Mutating a minibinder against a PIN domain nuclease

The target is a PIN domain nuclease from a Candidatus Pacearchaeota archaeon, possibly one domain of a larger protein: MGIGIGTQNRKLCLDTSALIELYTDNEDIVDIVEKRDEICVTPITIFEFGKRKLPLVIIEDINKDHITLTLGYPEIILGLKIFKELVKKGDLINDNDILIGAICIANNVPLLTLNKKHFKKLERFGLKLV

The starting design is a 79-residue minibinder: MDADAANAALANQYLRQLLEHSPQLETVQEIEQRVARYLSRLDDPDAAVREAFRIVYGILKLKVRRKQRRERRELERRQ

Backbone model:
Amino acid sequence: MGIGIGTQNRKLCLDTSALIELYTDNEDIVDIVEKRDEICVTPITIFEFGKRKLPLVIIEDINKDHITLTLGYPEIILGLKIFKELVKKGDLINDNDILIGAICIANNVPLLTLNKKHFKKLERFGLKLV
Amino acid sequence: MDADAANAALANQYLRQLLEHSPQLETVQEIEQRVARYLSRLDDPDAAVREAFRIVYGILKLKVRRKQRRERRELERRQ
């Protein structure tokens, strides 16, 4: 067992589905999250969550309390590579899910989601699901 | 009359106050009392407003639970 720090034990990224359940008192989700040192979200997650009829002050608080992973050029290129492979295989999933997965893969952070069937298609590209 | 717009404006204000006060909250009971008080000031709030309060309630519970875990860990280290 490594003595250093497993990135997985320190950080956990949530997509929109998991974030909703975290904030609506799903004890299983709360228990998983409380085992982690740091909670991450993506810019995609924040945008999707904010499209709900919620005041922006809630979005501001989420960004303050969590690590917001970046969507930069490396993540976009990885996302495009994934997109092209999924098209070849006939396994295409939602663009936002591809970008969320690419961000998590590029940052080596596992993803917590309630929509596992789509994200399972990203495991072969390095996505770790919780 | 546009009661929904008035409720939305008040809810935004109340939710901001709840989130800004969150460092001072110590127990779930305090959270419940404050949320109930703010909701009682609204005139039959719609589902969107009720959902916003439910989300903030969950956020505040999480903040309190994490604070309590941190304090428990500090106490254990001192022993």
């Amino acid at each position: 067992m490594g003595i250093g720090i497993g990135t997985q034990n320190r950080k956990l990224c949530l997509d929109t589905s998991a974030l909703i359940e975290l904030y609506t008192d799903n004890e299983d989700i709360v228990d998983i999250v409380e085992k982690r040192d740091e909670i991450c979200v993506t810019p995609i997650t924040i945008f999707e969550f904010g499209k709900r009829k919620l005041p922006l002050v809630i979005i501001e608080d989420i960004n303050k309390d969590h690590i917001t992973l970046t969507l930069g050029y490396p993540e976009i290129i990885l996302g495009l590579k994934i997109f092209k492979e999924l098209v070849k295989k006939g396994d295409l999933i939602n663009d936002n899910d591809i970008l969320i997965g690419a961000i998590c893969i590029a940052n080596n952070v596992p993803l917590l989601t309630l929509n596992k069937k789509h994200f399972k298609k990203l495991e072969r590209f390095g996505l770790k699901l919780v | 009359m546009d009661a929904d717009a008035a409720n939305a404006a008040l809810a935004n204000q109340y939710l901001r106050q709840l989130l800004e006060h969150s460092p001072q909250l110590e127990t779930v009971q305090e959270i419940e009392q404050r949320v109930a008080r703010y909701l009682s000031r609204l005139d039959d709030p719609d589902a969107a407003v009720r959902e916003a309060f439910r989300i903030v309630y969950g956020i505040l519970k999480l903040k309190v639970r994490r604070k309590q875990r941190r304090e428990r860990r500090e106490l254990e280290r001192r022993q």

The site on the target includes a hydrophobic surface formed by L22, Y23, F49, L54, P55, V57 and I58. Around it lie the acidic D25, E34, E60, D61 and D65, and a loop carrying the basic R52 and K53. The binder meets this site with its first and third helices.

Every structure and outcome here is a computational prediction, and none comes from an assay. Each round makes one mutation in the binder and compares it with the parent sequence, meaning the best design up to that point.

Round 1. What does L15M, in the first helix, do to the design? Result: It is predicted to be tolerated, with no real change. The binder's L15 rests against target P55, and methionine does the same. Both side chains are nonpolar and similar in size, so either seems able to cover the proline ring. The parent sequence keeps L15.

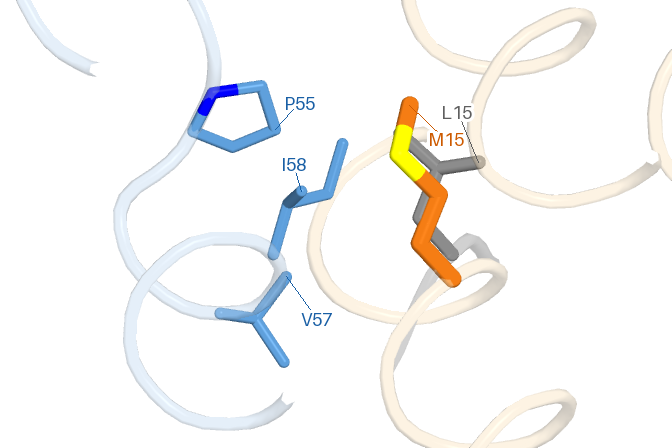
Close-up of L15M with target P55, V57 and I58, showing the old side chain in gray, the new one in orange and the target's residues in blue. These views use one predicted model apiece and draw its polar contacts as dashes; some don't hold up in repeat predictions, and the text doesn't count them.

Round 2. How does V56Y fare in the third helix? Result: It comes out behind in the prediction. The binder's V56 lies against target I58. Tyrosine keeps that contact and reaches target D61, forming a hydrogen bond, while binder I59 gains contact with target I62 and binder K63 sits closer against target D65. These additions do not explain the setback, although a large ring may be awkward in a space suited to valine. V56 stays.

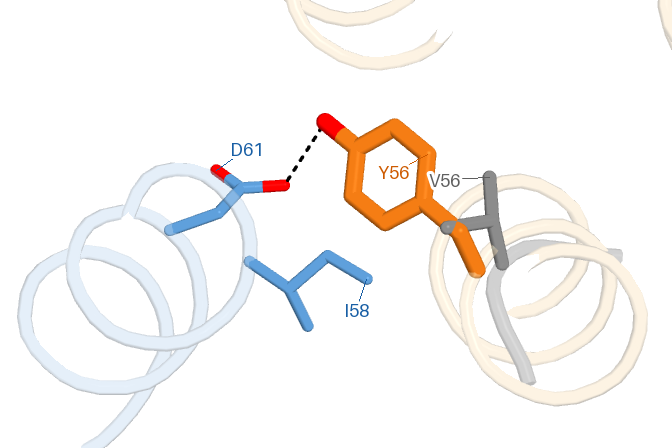
Close-up of V56Y with target I58 and D61.

Round 3. What follows from A52L, also in the third helix? Result: The mutation is predicted to be damaging. The binder's A52 only grazes target L54, P55 and I58, whereas leucine presses against L54 and P55. Binder R66 gains a hydrogen bond to the backbone of target R36, but binder L15 loses its contact with P55. The larger side chain may be displacing a neighbour from the proline. A52 is retained.

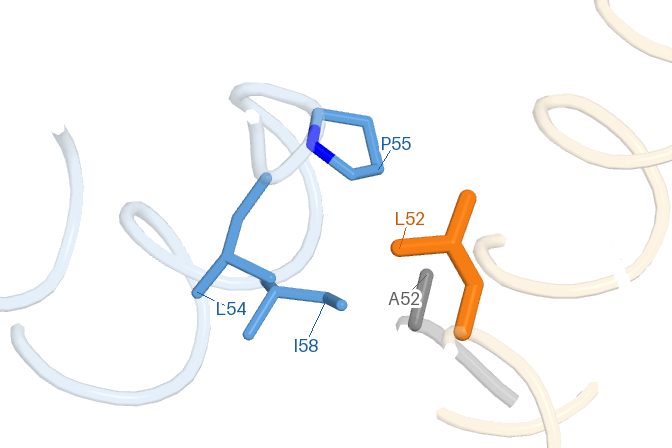
Close-up of A52L with target L54, P55 and I58.

Round 4. What happens with K63E, further along the third helix? Result: The design falls behind the parent sequence in the prediction. The binder's K63 forms salt bridges with target D61 and D65. Glutamate removes them and puts a negative charge beside both aspartates, so attraction probably gives way to repulsion. The parent sequence keeps K63.

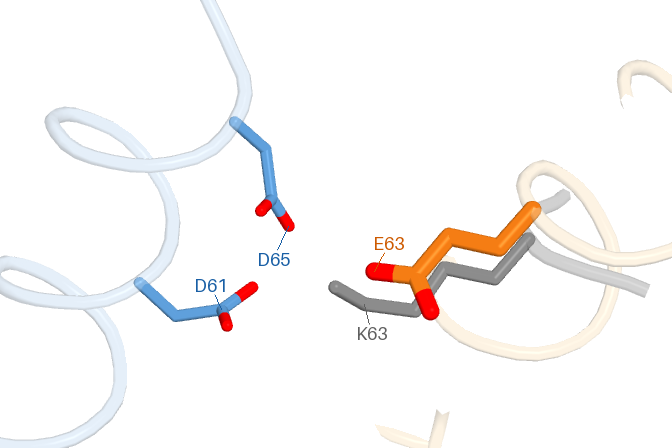
Close-up of K63E with target D61 and D65.

Round 5. How does the design respond to R16S in the first helix? Result: It comes out about level in the prediction. The binder's R16 lies along target V57 and forms a salt bridge with target E60. Serine is too short for that bridge and only brushes V57. The arginine's contacts therefore appear dispensable, perhaps because water competes well for an exposed charge pair. With nothing gained, R16 stays.

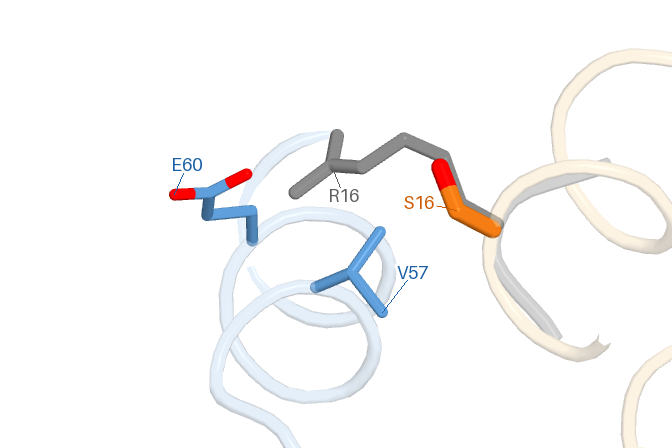
Close-up of R16S with target V57 and E60.

Round 6. What is the effect of G58N in the third helix? Result: It is predicted to be advantageous. The binder's G58 has no side chain and makes only glancing contact with target Y23. Asparagine settles against that tyrosine and forms a hydrogen bond to its backbone. The gain plausibly comes from filling a gap with a short polar group that finds a partner, and replacing a flexible glycine may also steady the helix. G58N becomes part of the parent sequence.

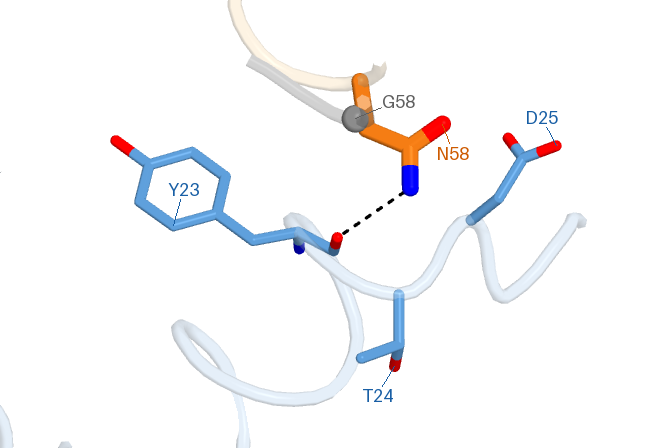
Close-up of G58N with target Y23, T24 and D25.

Round 7. Where does Q13E, in the first helix, leave the design? Result: The prediction is essentially unchanged. Neither glutamine nor glutamate at this binder position makes a lasting contact with the target, which probably explains why the added charge matters little. Elsewhere, binder I55 loses its contact with target I58, at no evident cost. The parent sequence keeps Q13.

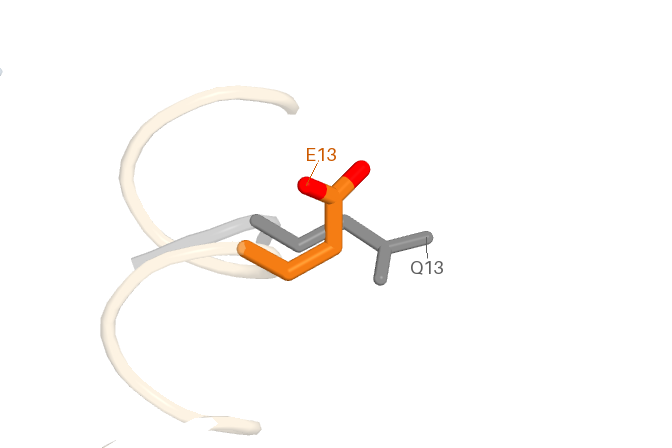
Close-up of Q13E, with no target residue near enough to be drawn.

Round 8. What does R65E do in the third helix? Result: It comes out far behind in the prediction. In the parent sequence, binder R65 forms a salt bridge with target E34, while glutamate finds no consistent partner. The losses spread, as binder K63 gives up its bridge to target D65 and binder R69 no longer lies against E34. A negative charge facing this acidic surface probably unsettles the neighbouring pairs as well as removing its own. R65 is retained.

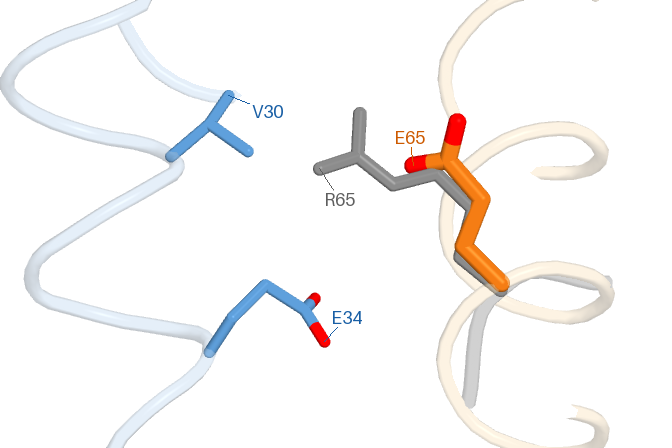
Close-up of R65E with target V30 and E34.

Round 9. How does R69Q, one helical turn further on, compare? Result: The prediction marks it as damaging. The binder's R69 rests against target E34 and forms a salt bridge with it. Glutamine stays in contact but offers only a neutral hydrogen bond. Binder R66 trades its bridge to target D65 for hydrogen bonds to the backbone of target V33, R36 and D37, and binder L62 loses contact with target Y23 and V30. The charge at position 69 may help hold this stretch of helix in place. R69 stays.

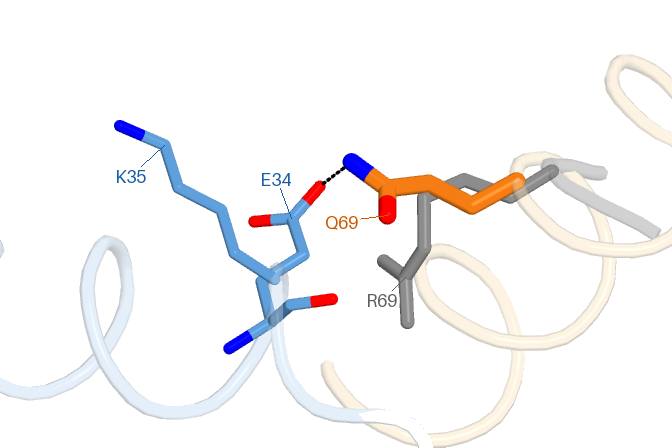
Close-up of R69Q with target E34 and K35.

Round 10. What comes of A48S in the third helix? Result: The change is predicted to be tolerated, leaving the design about where it was. The binder's A48 touches target K53, and so does serine. The added hydroxyl picks up no new interaction with the target, so the two small residues seem interchangeable here. The parent sequence keeps A48.

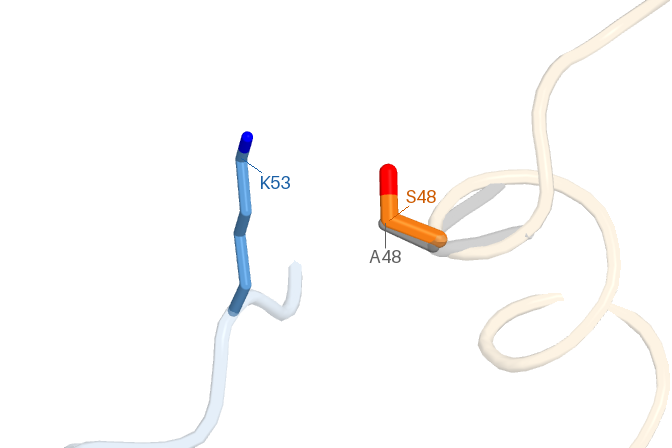
Close-up of A48S with target K53.

Round 11. How does R54V fare in the third helix? Result: It comes out neither ahead nor behind in the prediction. The binder's R54 has only marginal contact with target Y23, and the same is true of valine. Such different side chains probably behave alike because the position is peripheral to the interface. R54 remains.

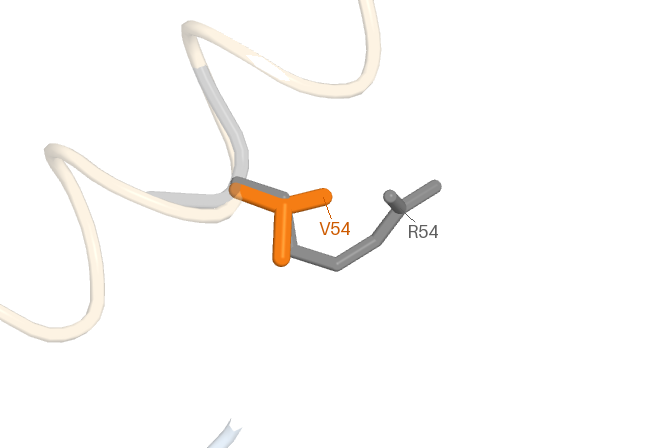
Close-up of R54V, with no target residue near enough to be drawn.

Round 12. What happens with K63R in the third helix? Result: This design comes out behind in the prediction. Like lysine, arginine forms salt bridges with target D61 and D65, but its surroundings shift. Binder L62 loses contact with target Y23 and V30, binder R66 loses its bridge to D65, and binder R16 ends up near the similarly charged target K64. Binder R65 gains close contact with target E34, and R66 a hydrogen bond to the backbone of target V33. Together with K63E, this suggests that the position needs the shape of lysine as well as its charge. K63 stays.

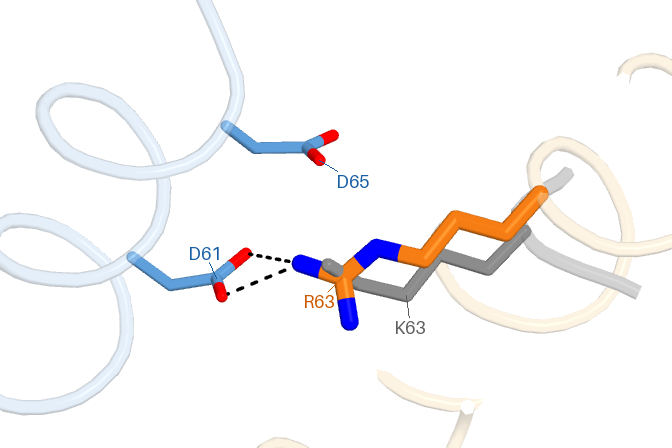
Close-up of K63R with target D61 and D65.

Round 13. What does N12E bring to the first helix? Result: It comes out ahead in the prediction. In the current parent sequence, binder N12 only skims target P55 and V57, whereas glutamate sits against P55. No salt bridge appears, so the benefit may come from the extra methylene reaching the proline, or from glutamate's greater preference for helices. N12E joins G58N in the parent sequence.

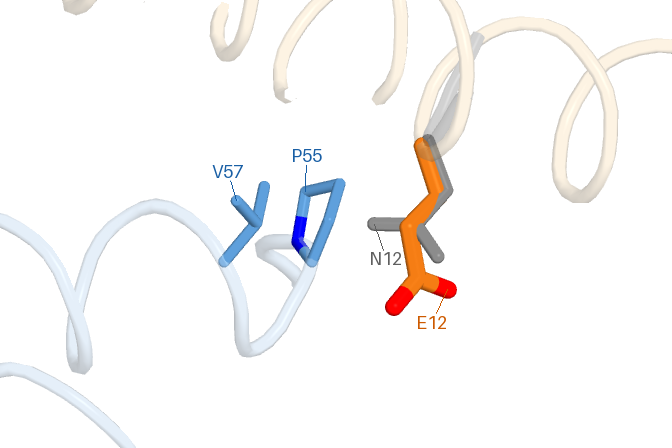
Close-up of N12E with target P55 and V57.

Round 14. What is the effect of R73Q, late in the third helix? Result: It is predicted to be damaging. Neither residue holds a contact with the target, so direct interactions do not explain this. Elsewhere, binder L62 loses target Y23, and binder R66 swaps its bridge to target D65 for a hydrogen bond to the backbone of target V33. Binder R65 gains a bridge to target E27 and closer contact with target E34. Longer-range attraction between R73 and the acidic surface is one possible explanation. R73 is retained.

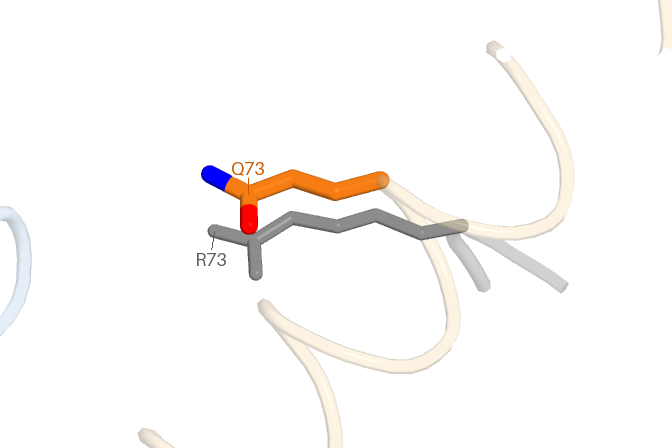
Close-up of R73Q, with no target residue near enough to be drawn.

Round 15. How does the design respond to I55V in the third helix? Result: The prediction puts it behind the parent sequence. The binder's I55 nestles among target Y23, L54 and I58. Valine, one carbon smaller, keeps Y23 and I58 but loses L54. Further along, binder R69 loses its bridge to target E34 and leans on target K35, while binder R65 moves against E34. The hydrophobic surface seems to need isoleucine's full reach. I55 stays.

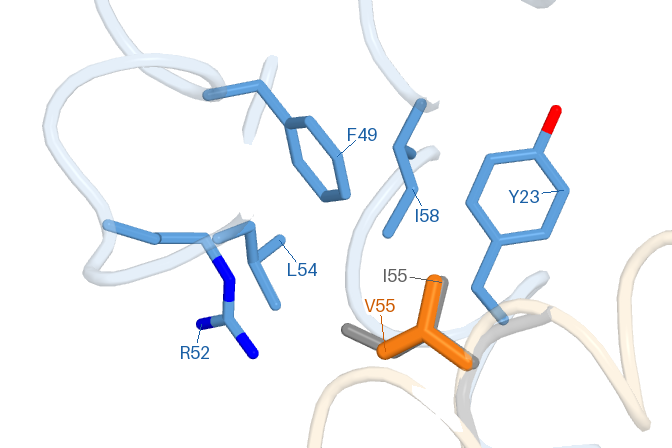
Close-up of I55V with target Y23, F49, R52, L54 and I58.

Round 16. What follows from A48E in the third helix? Result: It is predicted to be tolerated, with no clear gain or loss. Glutamate keeps the contact that binder A48 makes with target K53 and adds a salt bridge to it. Alanine, serine and glutamate all fare alike here, suggesting an exposed position where a charge pair adds little. The parent sequence keeps A48.

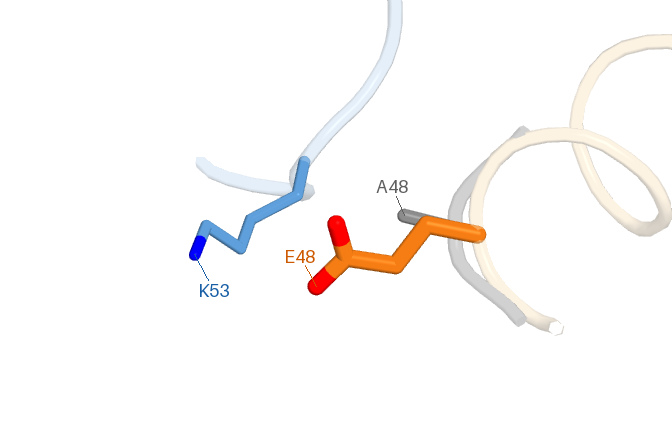
Close-up of A48E with target K53.

The best design overall carries G58N and N12E, and it comes out far ahead of the starting design in the prediction, with a confidently modelled interface. Its sequence is: MDADAANAALAEQYLRQLLEHSPQLETVQEIEQRVARYLSRLDDPDAAVREAFRIVYNILKLKVRRKQRRERRELERRQ

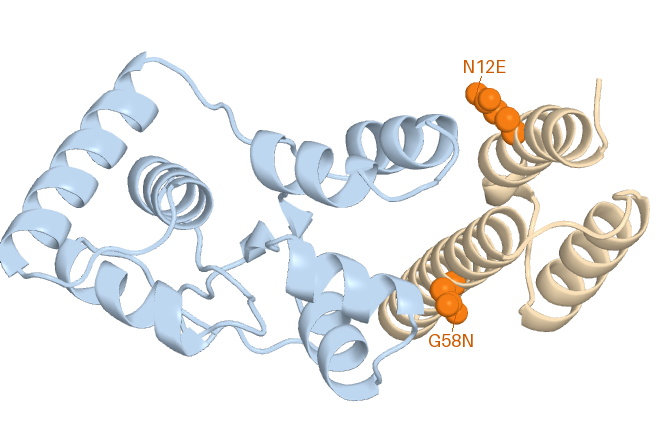
The whole final complex, with the target in pale blue, the binder in pale orange and the side chains that differ from the start as orange spheres.

What does this target want from a binder? At the hydrophobic surface, the predictions favor closely fitted side chains: isoleucine at binder position 55, valine at 56, alanine at 52, and leucine or methionine at 15. They also favor asparagine at 58, bonded to the backbone of target Y23, and glutamate at 12, against target P55. Binder L19, I59 and L62 add nonpolar contact, and binder E51 and K61 pair with target R52 and D25, but these positions are untested.

Along the acidic surface, the predictions favor lysine at binder position 63, facing target D61 and D65, and arginines at 65 and 69, facing target E34. Binder R73 is worth keeping despite its lack of direct contact. Binder positions 13, 16, 48 and 54 accept the substitutions tried.

The predictions argue against negative charge at binder position 65 above all, and also at 63. Other changes to avoid are arginine at 63, glutamine at 69 or 73, the bulk of leucine at 52 or tyrosine at 56, and shortening 55 to valine.